Student: The target is a DUF1667 domain-containing protein from Bacillota. What is its binding site like?

Tutor: It combines a helical face with neighboring strands and loops. The structures and outcomes we discuss are all computed predictions, not measurements.

Student: The target sequence is: MIKHITCTVCPLSCEITLEIGENNEIISLTGNRCNRGKVYATKEHTAPERTLTTTVRVRGGVHPLLPVRTDQPIPKGKLKEAMLATAQLEVEAPVKMGTVIVENFLDLGVNLVASRDLERG

The starting design, a 69-residue minibinder, is: GRKELAKEAAKEYKAAFKEQAEQDDGEGPFTKEEVKELVDVIKKMMGMTDKFAQDLYDAMVEVMVDEND

Backbone model:
Amino acid sequence: MIKHITCTVCPLSCEITLEIGENNEIISLTGNRCNRGKVYATKEHTAPERTLTTTVRVRGGVHPLLPVRTDQPIPKGKLKEAMLATAQLEVEAPVKMGTVIVENFLDLGVNLVASRDLERG
Amino acid sequence: GRKELAKEAAKEYKAAFKEQAEQDDGEGPFTKEEVKELVDVIKKMMGMTDKFAQDLYDAMVEVMVDEND
């Protein structure tokens, strides 16, 4: 199977081509211009991670929702669970950017934090 | 009131999910089915009408199931 990954390590944006075997192993990796691209594509194939960005409900705020994100990347496979969990959260205004909404979110070792200030309405 | 709340909710969700989708470099993070599941939860938690939930679904599909050029 052939898989294409765009490397985001530097502005060159190399298109890396992976040949994937039947056991999901990397048979070949081409298109990288440096070792960092090889490491990046290997991780992206085996253990992709993303920073969660979503919103939570706000009681008493000038807006009804507060943008939030995780302060470190989480496994890509957890994004749906994470968004479902945040859809059920509610916080009280006011909130300052960077305020920890949930510590150790989903037992992943990351915090869910406010992405901006939100004033009381 | 309720109309303004629904409108603001759609705007904020769209912005957050656009930022999420930008991390996936042409691979939308979710399928249409997964977006539907998320919208159903949001609809229930926010008390949205069917009309608003449909509008939110359409907006989220636009950004979460992104197709690169």

What happens with Asp24→Asn/Glu27→Asp in the binder's loop?

Tutor: The pair is computed to be unfavorable. Asp24 originally forms salt bridges with target Arg50 and Lys76, while Glu27 only grazes that lysine. The variant has no reliable pose, so blaming the lost charge is an inference.

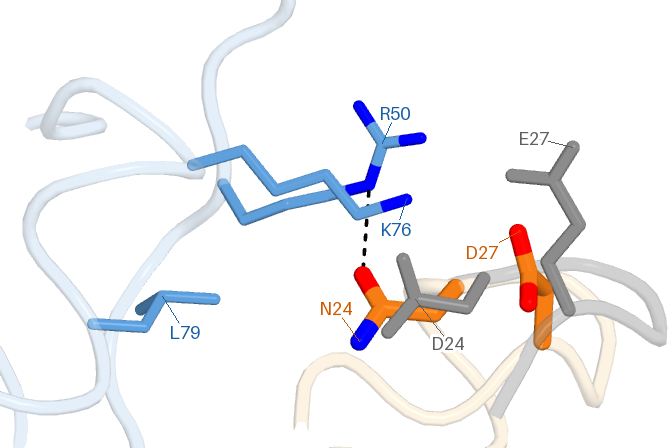
Asp24→Asn/Glu27→Asp near target Arg50, Lys76 and Leu79, with old side chains gray, new ones orange and target residues blue. The close-ups each come from a single predicted structure, whose polar contacts are dashed; a bond that most other predictions lack is treated as absent in the text.

Student: And Met46→Leu, in helix 2?

Tutor: It is computed to be neutral. Both side chains rest against target Arg57 and Leu65, suggesting that either hydrophobic residue serves. The starting sequence remains the working design, on which each variant is built.

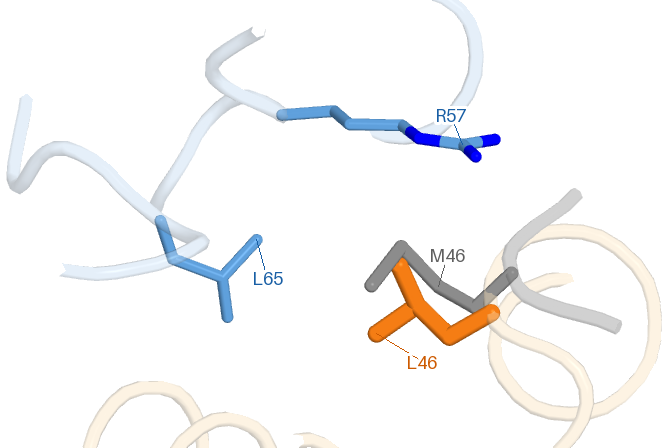
Met46→Leu beside target Arg57 and Leu65.

Student: What about Phe30→Ile, in the loop?

Tutor: That swap is computed to be strongly unfavorable. Phenylalanine lies against target Leu79, Lys80 and Met83, whereas the variant cannot be placed with confidence. A smaller, branched side chain may fail to cover this helical patch.

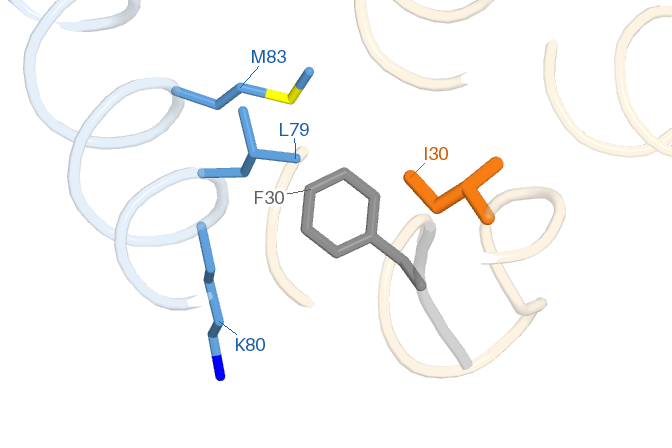
Phe30→Ile laid onto the earlier pose, with target Leu79, Lys80 and Met83.

Student: What does Glu27→Asp do alone?

Tutor: Predicted binding is essentially unchanged. The glancing contact with target Lys76 goes, as does binder Glu12's salt bridge to target Arg116. This points toward Asp24→Asn as the costly half of the earlier pair.

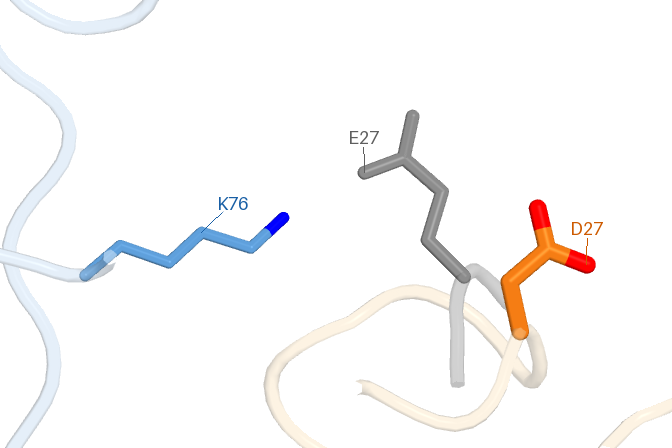
Glu27→Asp near target Lys76.

Student: How does Gln23→Asn/Leu38→Met fare?

Tutor: It is computed to be very unfavorable. Gln23 contacts target Arg50 and Thr51, hydrogen-bonding to the latter's backbone, and Leu38 meets target Met83 and Leu84. Asparagine may be too short for that bond, but no dependable pose emerges, and either swap could be responsible.

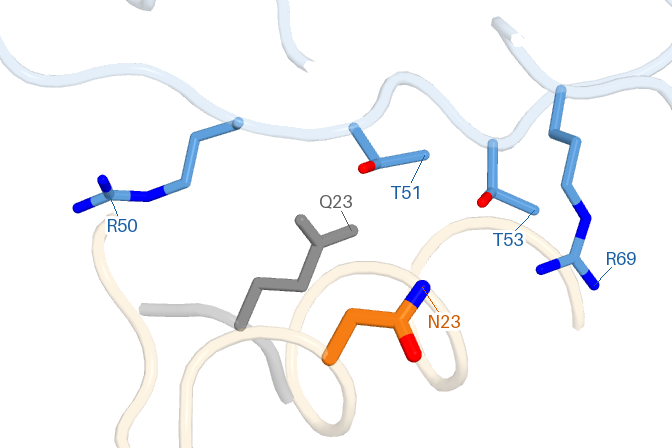
Gln23→Asn with target Arg50, Thr51 and Thr53.

Student: And Phe17→Asn, in helix 1?

Tutor: The computed effect is strongly unfavorable. The ring originally touches target Met83, and with asparagine the binder's placement becomes uncertain. A small polar group probably cannot replace that hydrophobic bulk.

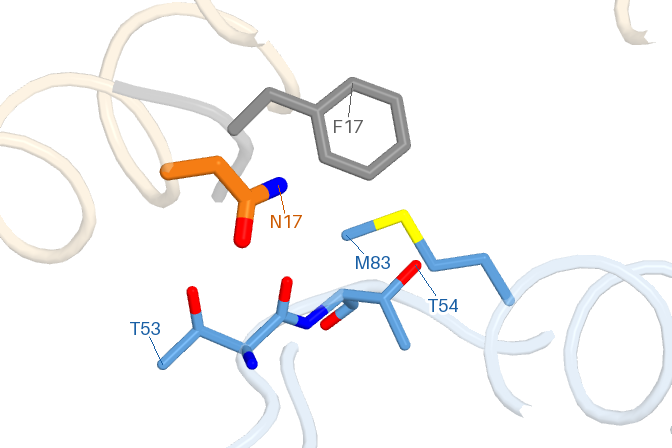
Phe17→Asn laid onto the earlier pose, with target Thr53, Thr54 and Met83.

Student: What about Glu8→Asp?

Tutor: This is computed to be unfavorable. Glutamate leans on target Pro64, while the aspartate variant has no trustworthy pose. Since the charge is the same, shorter reach or aspartate's lower helix propensity may matter.

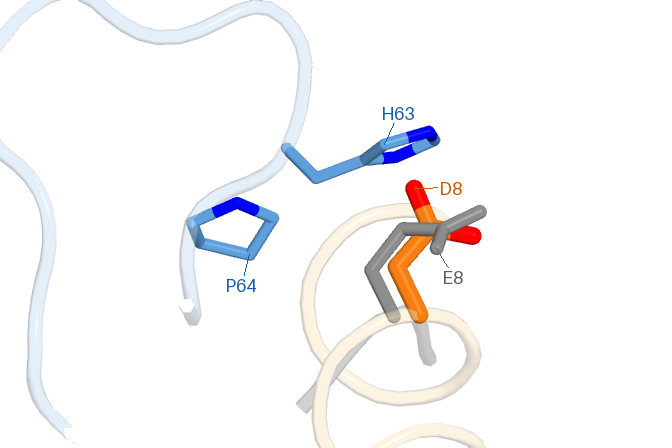
Glu8→Asp beside target His63 and Pro64.

Student: And Glu12→Met/Leu38→Ile?

Tutor: Together they are computed to be strongly favorable, and both enter the working design. In helix 1, Glu12 touches target Leu65 and pairs with Arg116. Methionine gives up the salt bridge and nestles against target His63, Leu65 and Pro67, a patch that plausibly suits a flexible nonpolar chain. In helix 2, Ile38 keeps leucine's contacts with target Met83 and Leu84. Neither swap is tested alone, so the gain belongs to the pair.

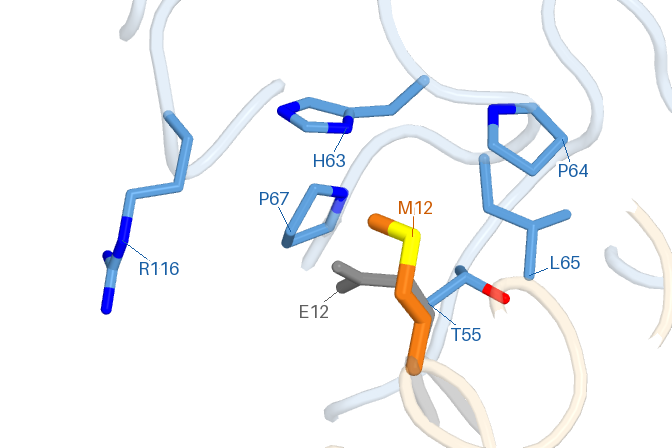
Glu12→Met among target His63, Leu65, Pro67 and Arg116.

Student: What does Phe52→Ile do, in helix 3?

Tutor: It is computed to be favorable and is carried forward. Neither residue has a steady contact with the target. Elsewhere, binder Asp25 gains a hydrogen bond to target Thr6, and binder Met12 loses touch with target Pro67. The contacts offer no direct explanation, though the binder's own packing may adjust.

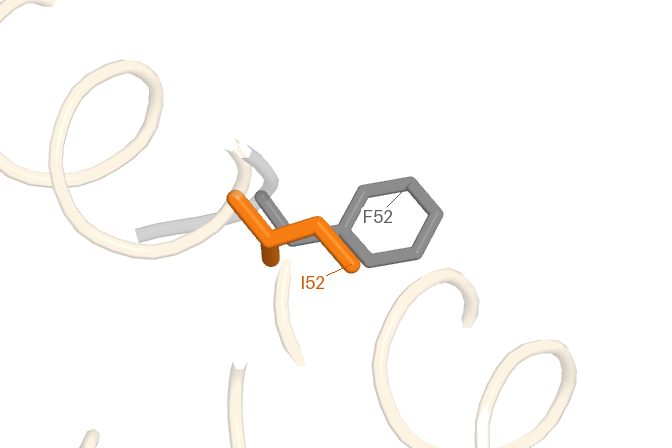
Phe52→Ile, with no target residue close enough to draw.

Student: How about Gln20→Met, in helix 1?

Tutor: Against the updated working design, it is computed to be unfavorable. Glutamine's side chain hydrogen-bonds to the backbone of target Thr51 and Thr53. Methionine keeps the bond from its own backbone and touches target Leu52 and Leu79, but those contacts apparently cannot replace the amide's bonds.

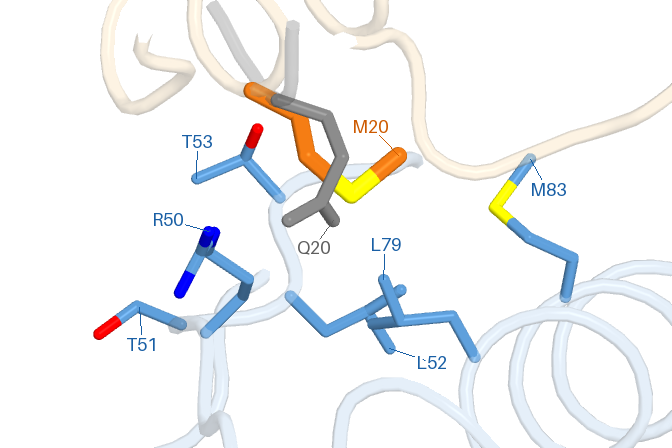
Gln20→Met with target Thr51, Leu52, Thr53 and Leu79.

Student: And Ala16→Phe?

Tutor: That is computed to be highly unfavorable. Alanine sits against target Thr54, and the ring also reaches Thr53, Thr55 and Pro67. However, binder Gln20 loses its backbone bond to target Thr53. The added bulk probably wedges a close fit apart.

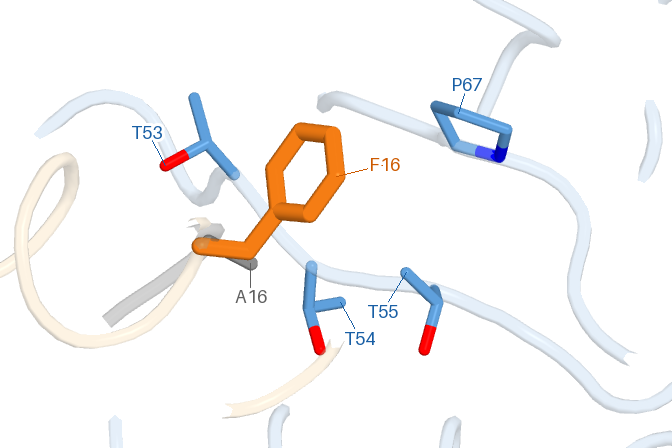
Ala16→Phe against target Thr53, Thr54, Thr55 and Pro67.

Student: What comes of Glu27→Asp/Gly28→Ala?

Tutor: A strongly unfavorable result is computed. The binder adopts a different pose, with Asp27 hydrogen-bonding to target Thr8 and Thr51, and Ala28 touching target Glu44. Glycine has no steady target contact, but may allow a loop shape that alanine resists.

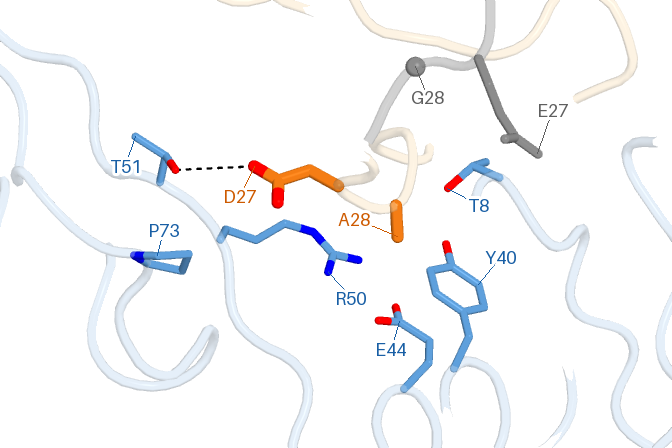
Glu27→Asp/Gly28→Ala near target Thr8, Glu44 and Thr51, with the old binder laid onto the new pose.

Student: And Glu27→Asp alone, on this working design?

Tutor: Here it is computed to be unfavorable. Instead of brushing target Lys76, the residue bonds to the backbone of target Thr51, and binder Asp25 loses its bond to target Thr6. The same swap is neutral in the starting design, so its effect seems to depend on context.

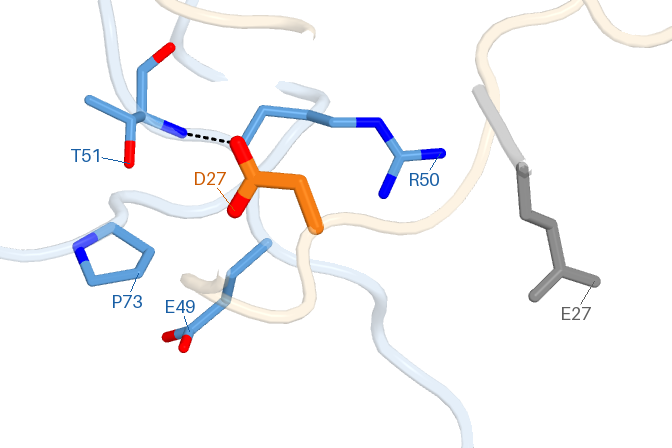
Glu27→Asp near target Arg50 and Thr51, with the old binder laid onto the new pose.

Student: What about Gln23→Tyr/Glu34→Asp?

Tutor: The combination is computed to be unfavorable. Tyrosine touches target Thr51 and Thr53 but lacks glutamine's hydrogen bond. Asp34 gains a salt bridge to target Lys80, while binder Asp24 and Asp25 lose their links to target Lys76 and Thr6, respectively. The losses may outweigh the new bridge.

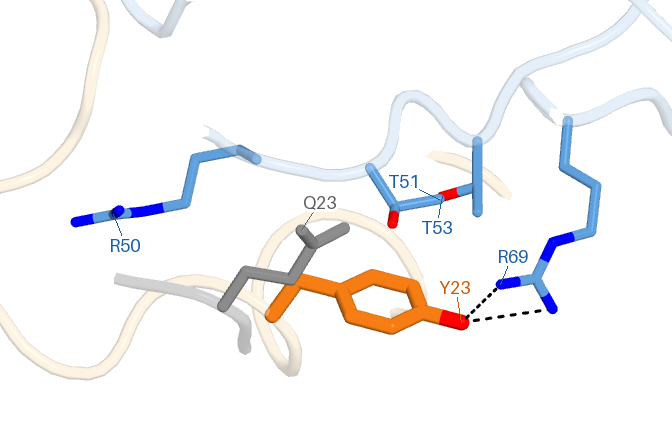
Gln23→Tyr with target Arg50, Thr51 and Thr53.

Student: And Glu19→Arg/Met45→Gly?

Tutor: The computed outcome is neutral, so the working design stays. Arg19 only skims target Thr53, where glutamate rests, and Gly45 gives up methionine's packing and backbone bond with target Arg57. Binder Val41 gains contact with target Ala87, perhaps compensating.

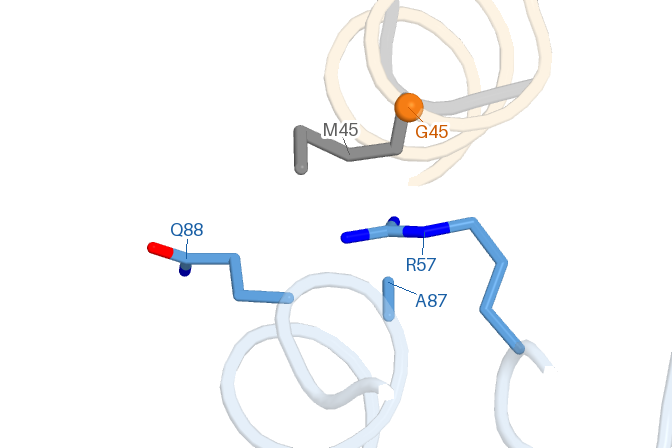
Met45→Gly near target Arg57, Ala87 and Gln88.

Student: How does Phe17→Met fare?

Tutor: Methionine is computed to be unfavorable here. It keeps contact with target Met83 and adds Thr54, but binder Gln20, Gln23 and Met45 lose packing against the target. As asparagine also fares poorly, the ring may help support the surrounding interface.

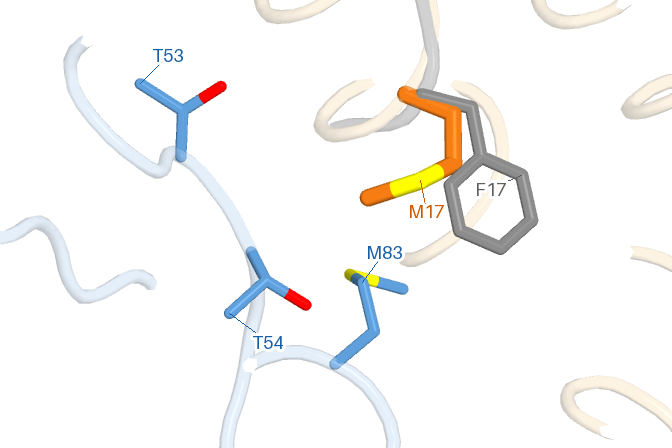
Phe17→Met beside target Thr53, Thr54 and Met83.

Student: What happens with Asp24→Asn/Met45→Val?

Tutor: They are computed to be very unfavorable. Asn24 loses the salt bridges to target Arg50 and Lys76, Val45 meets target Ala87 instead of Arg57, and the pose shifts. The missing charge is again a suspect, although valine may contribute.

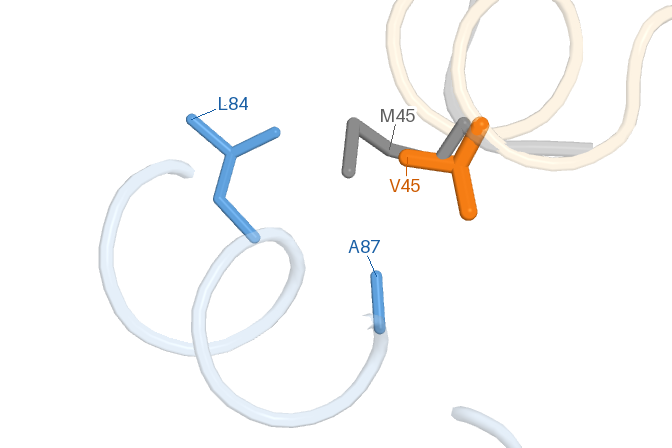
Met45→Val near target Leu84 and Ala87, with the old binder laid onto the new pose.

Student: And Glu19→Lys/Met45→Gly?

Tutor: Predicted binding stays about level, and neither swap is kept. Lysine preserves the contact with target Thr53, while glycine scarcely reaches target Arg57. Binder Phe17 loses contact with target Met83 in both Gly45 variants, hinting that the ring's value goes beyond that contact.

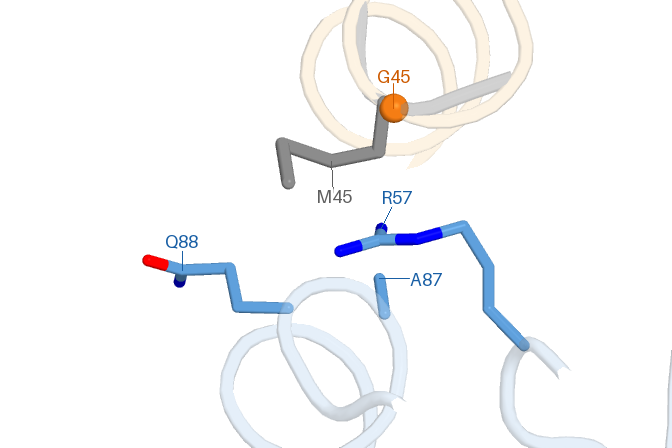
Met45→Gly with target Arg57, Ala87 and Gln88.

Student: What about Gln20→Arg?

Tutor: It is computed to be strongly unfavorable. Arginine touches target Thr53 but makes none of glutamine's hydrogen bonds, and binder Gln23 loses its hold on target Arg50 and Thr51. Together with the methionine variant, this suggests that the target backbone here needs a well-placed amide, which can both donate and accept hydrogen bonds.

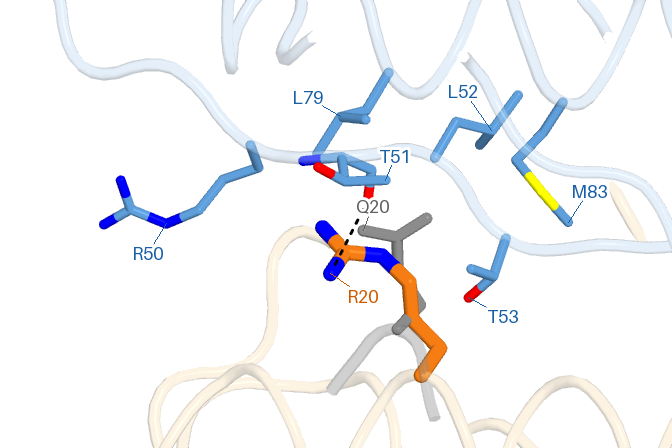
Gln20→Arg with target Arg50, Thr51 and Thr53.

Student: Which design is best overall?

Tutor: The one carrying Glu12→Met/Leu38→Ile/Phe52→Ile, which is computed to be strongly favorable relative to the start and has a confidently predicted interface.

Its sequence is: GRKELAKEAAKMYKAAFKEQAEQDDGEGPFTKEEVKEIVDVIKKMMGMTDKIAQDLYDAMVEVMVDEND

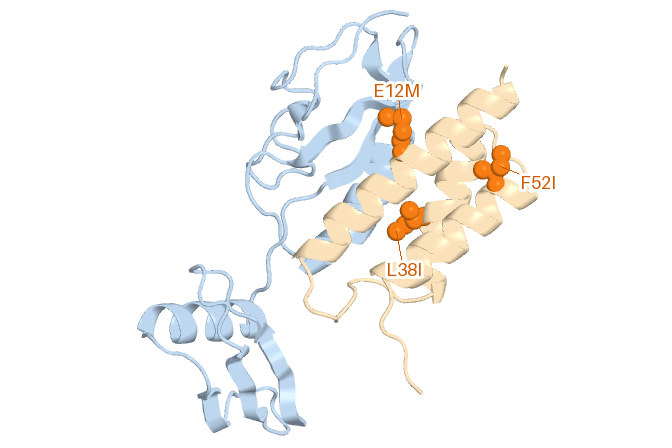
The final complex, with the target pale blue, the binder pale orange and the changed side chains as orange spheres.

Student: So what does this target want from a binder?

Tutor: The predictions favor hydrophobic cover on two patches. Binder Met12, Tyr13 and Met46 gather around target Leu65, while binder Phe17, Phe30, Ile38 and Val41 cover the target's helical face around Met83 and Leu84. Met12 and Ile38 are supported as a pair, and phenylalanine beats the replacements tried at 17 and 30. Away from the interface, isoleucine is preferred at 52.

They also favor precise polar contacts: binder Gln20 and Gln23 bonding to the target backbone around Thr51, and probably a negative charge at binder position 24, facing target Arg50 and Lys76.

Binder positions 19, 45 and 46 tolerate some change. The predictions argue against bulk at 16, shortening Glu8, altering the loop at 27 and 28, and trading Gln20's hydrogen bonds for packing alone.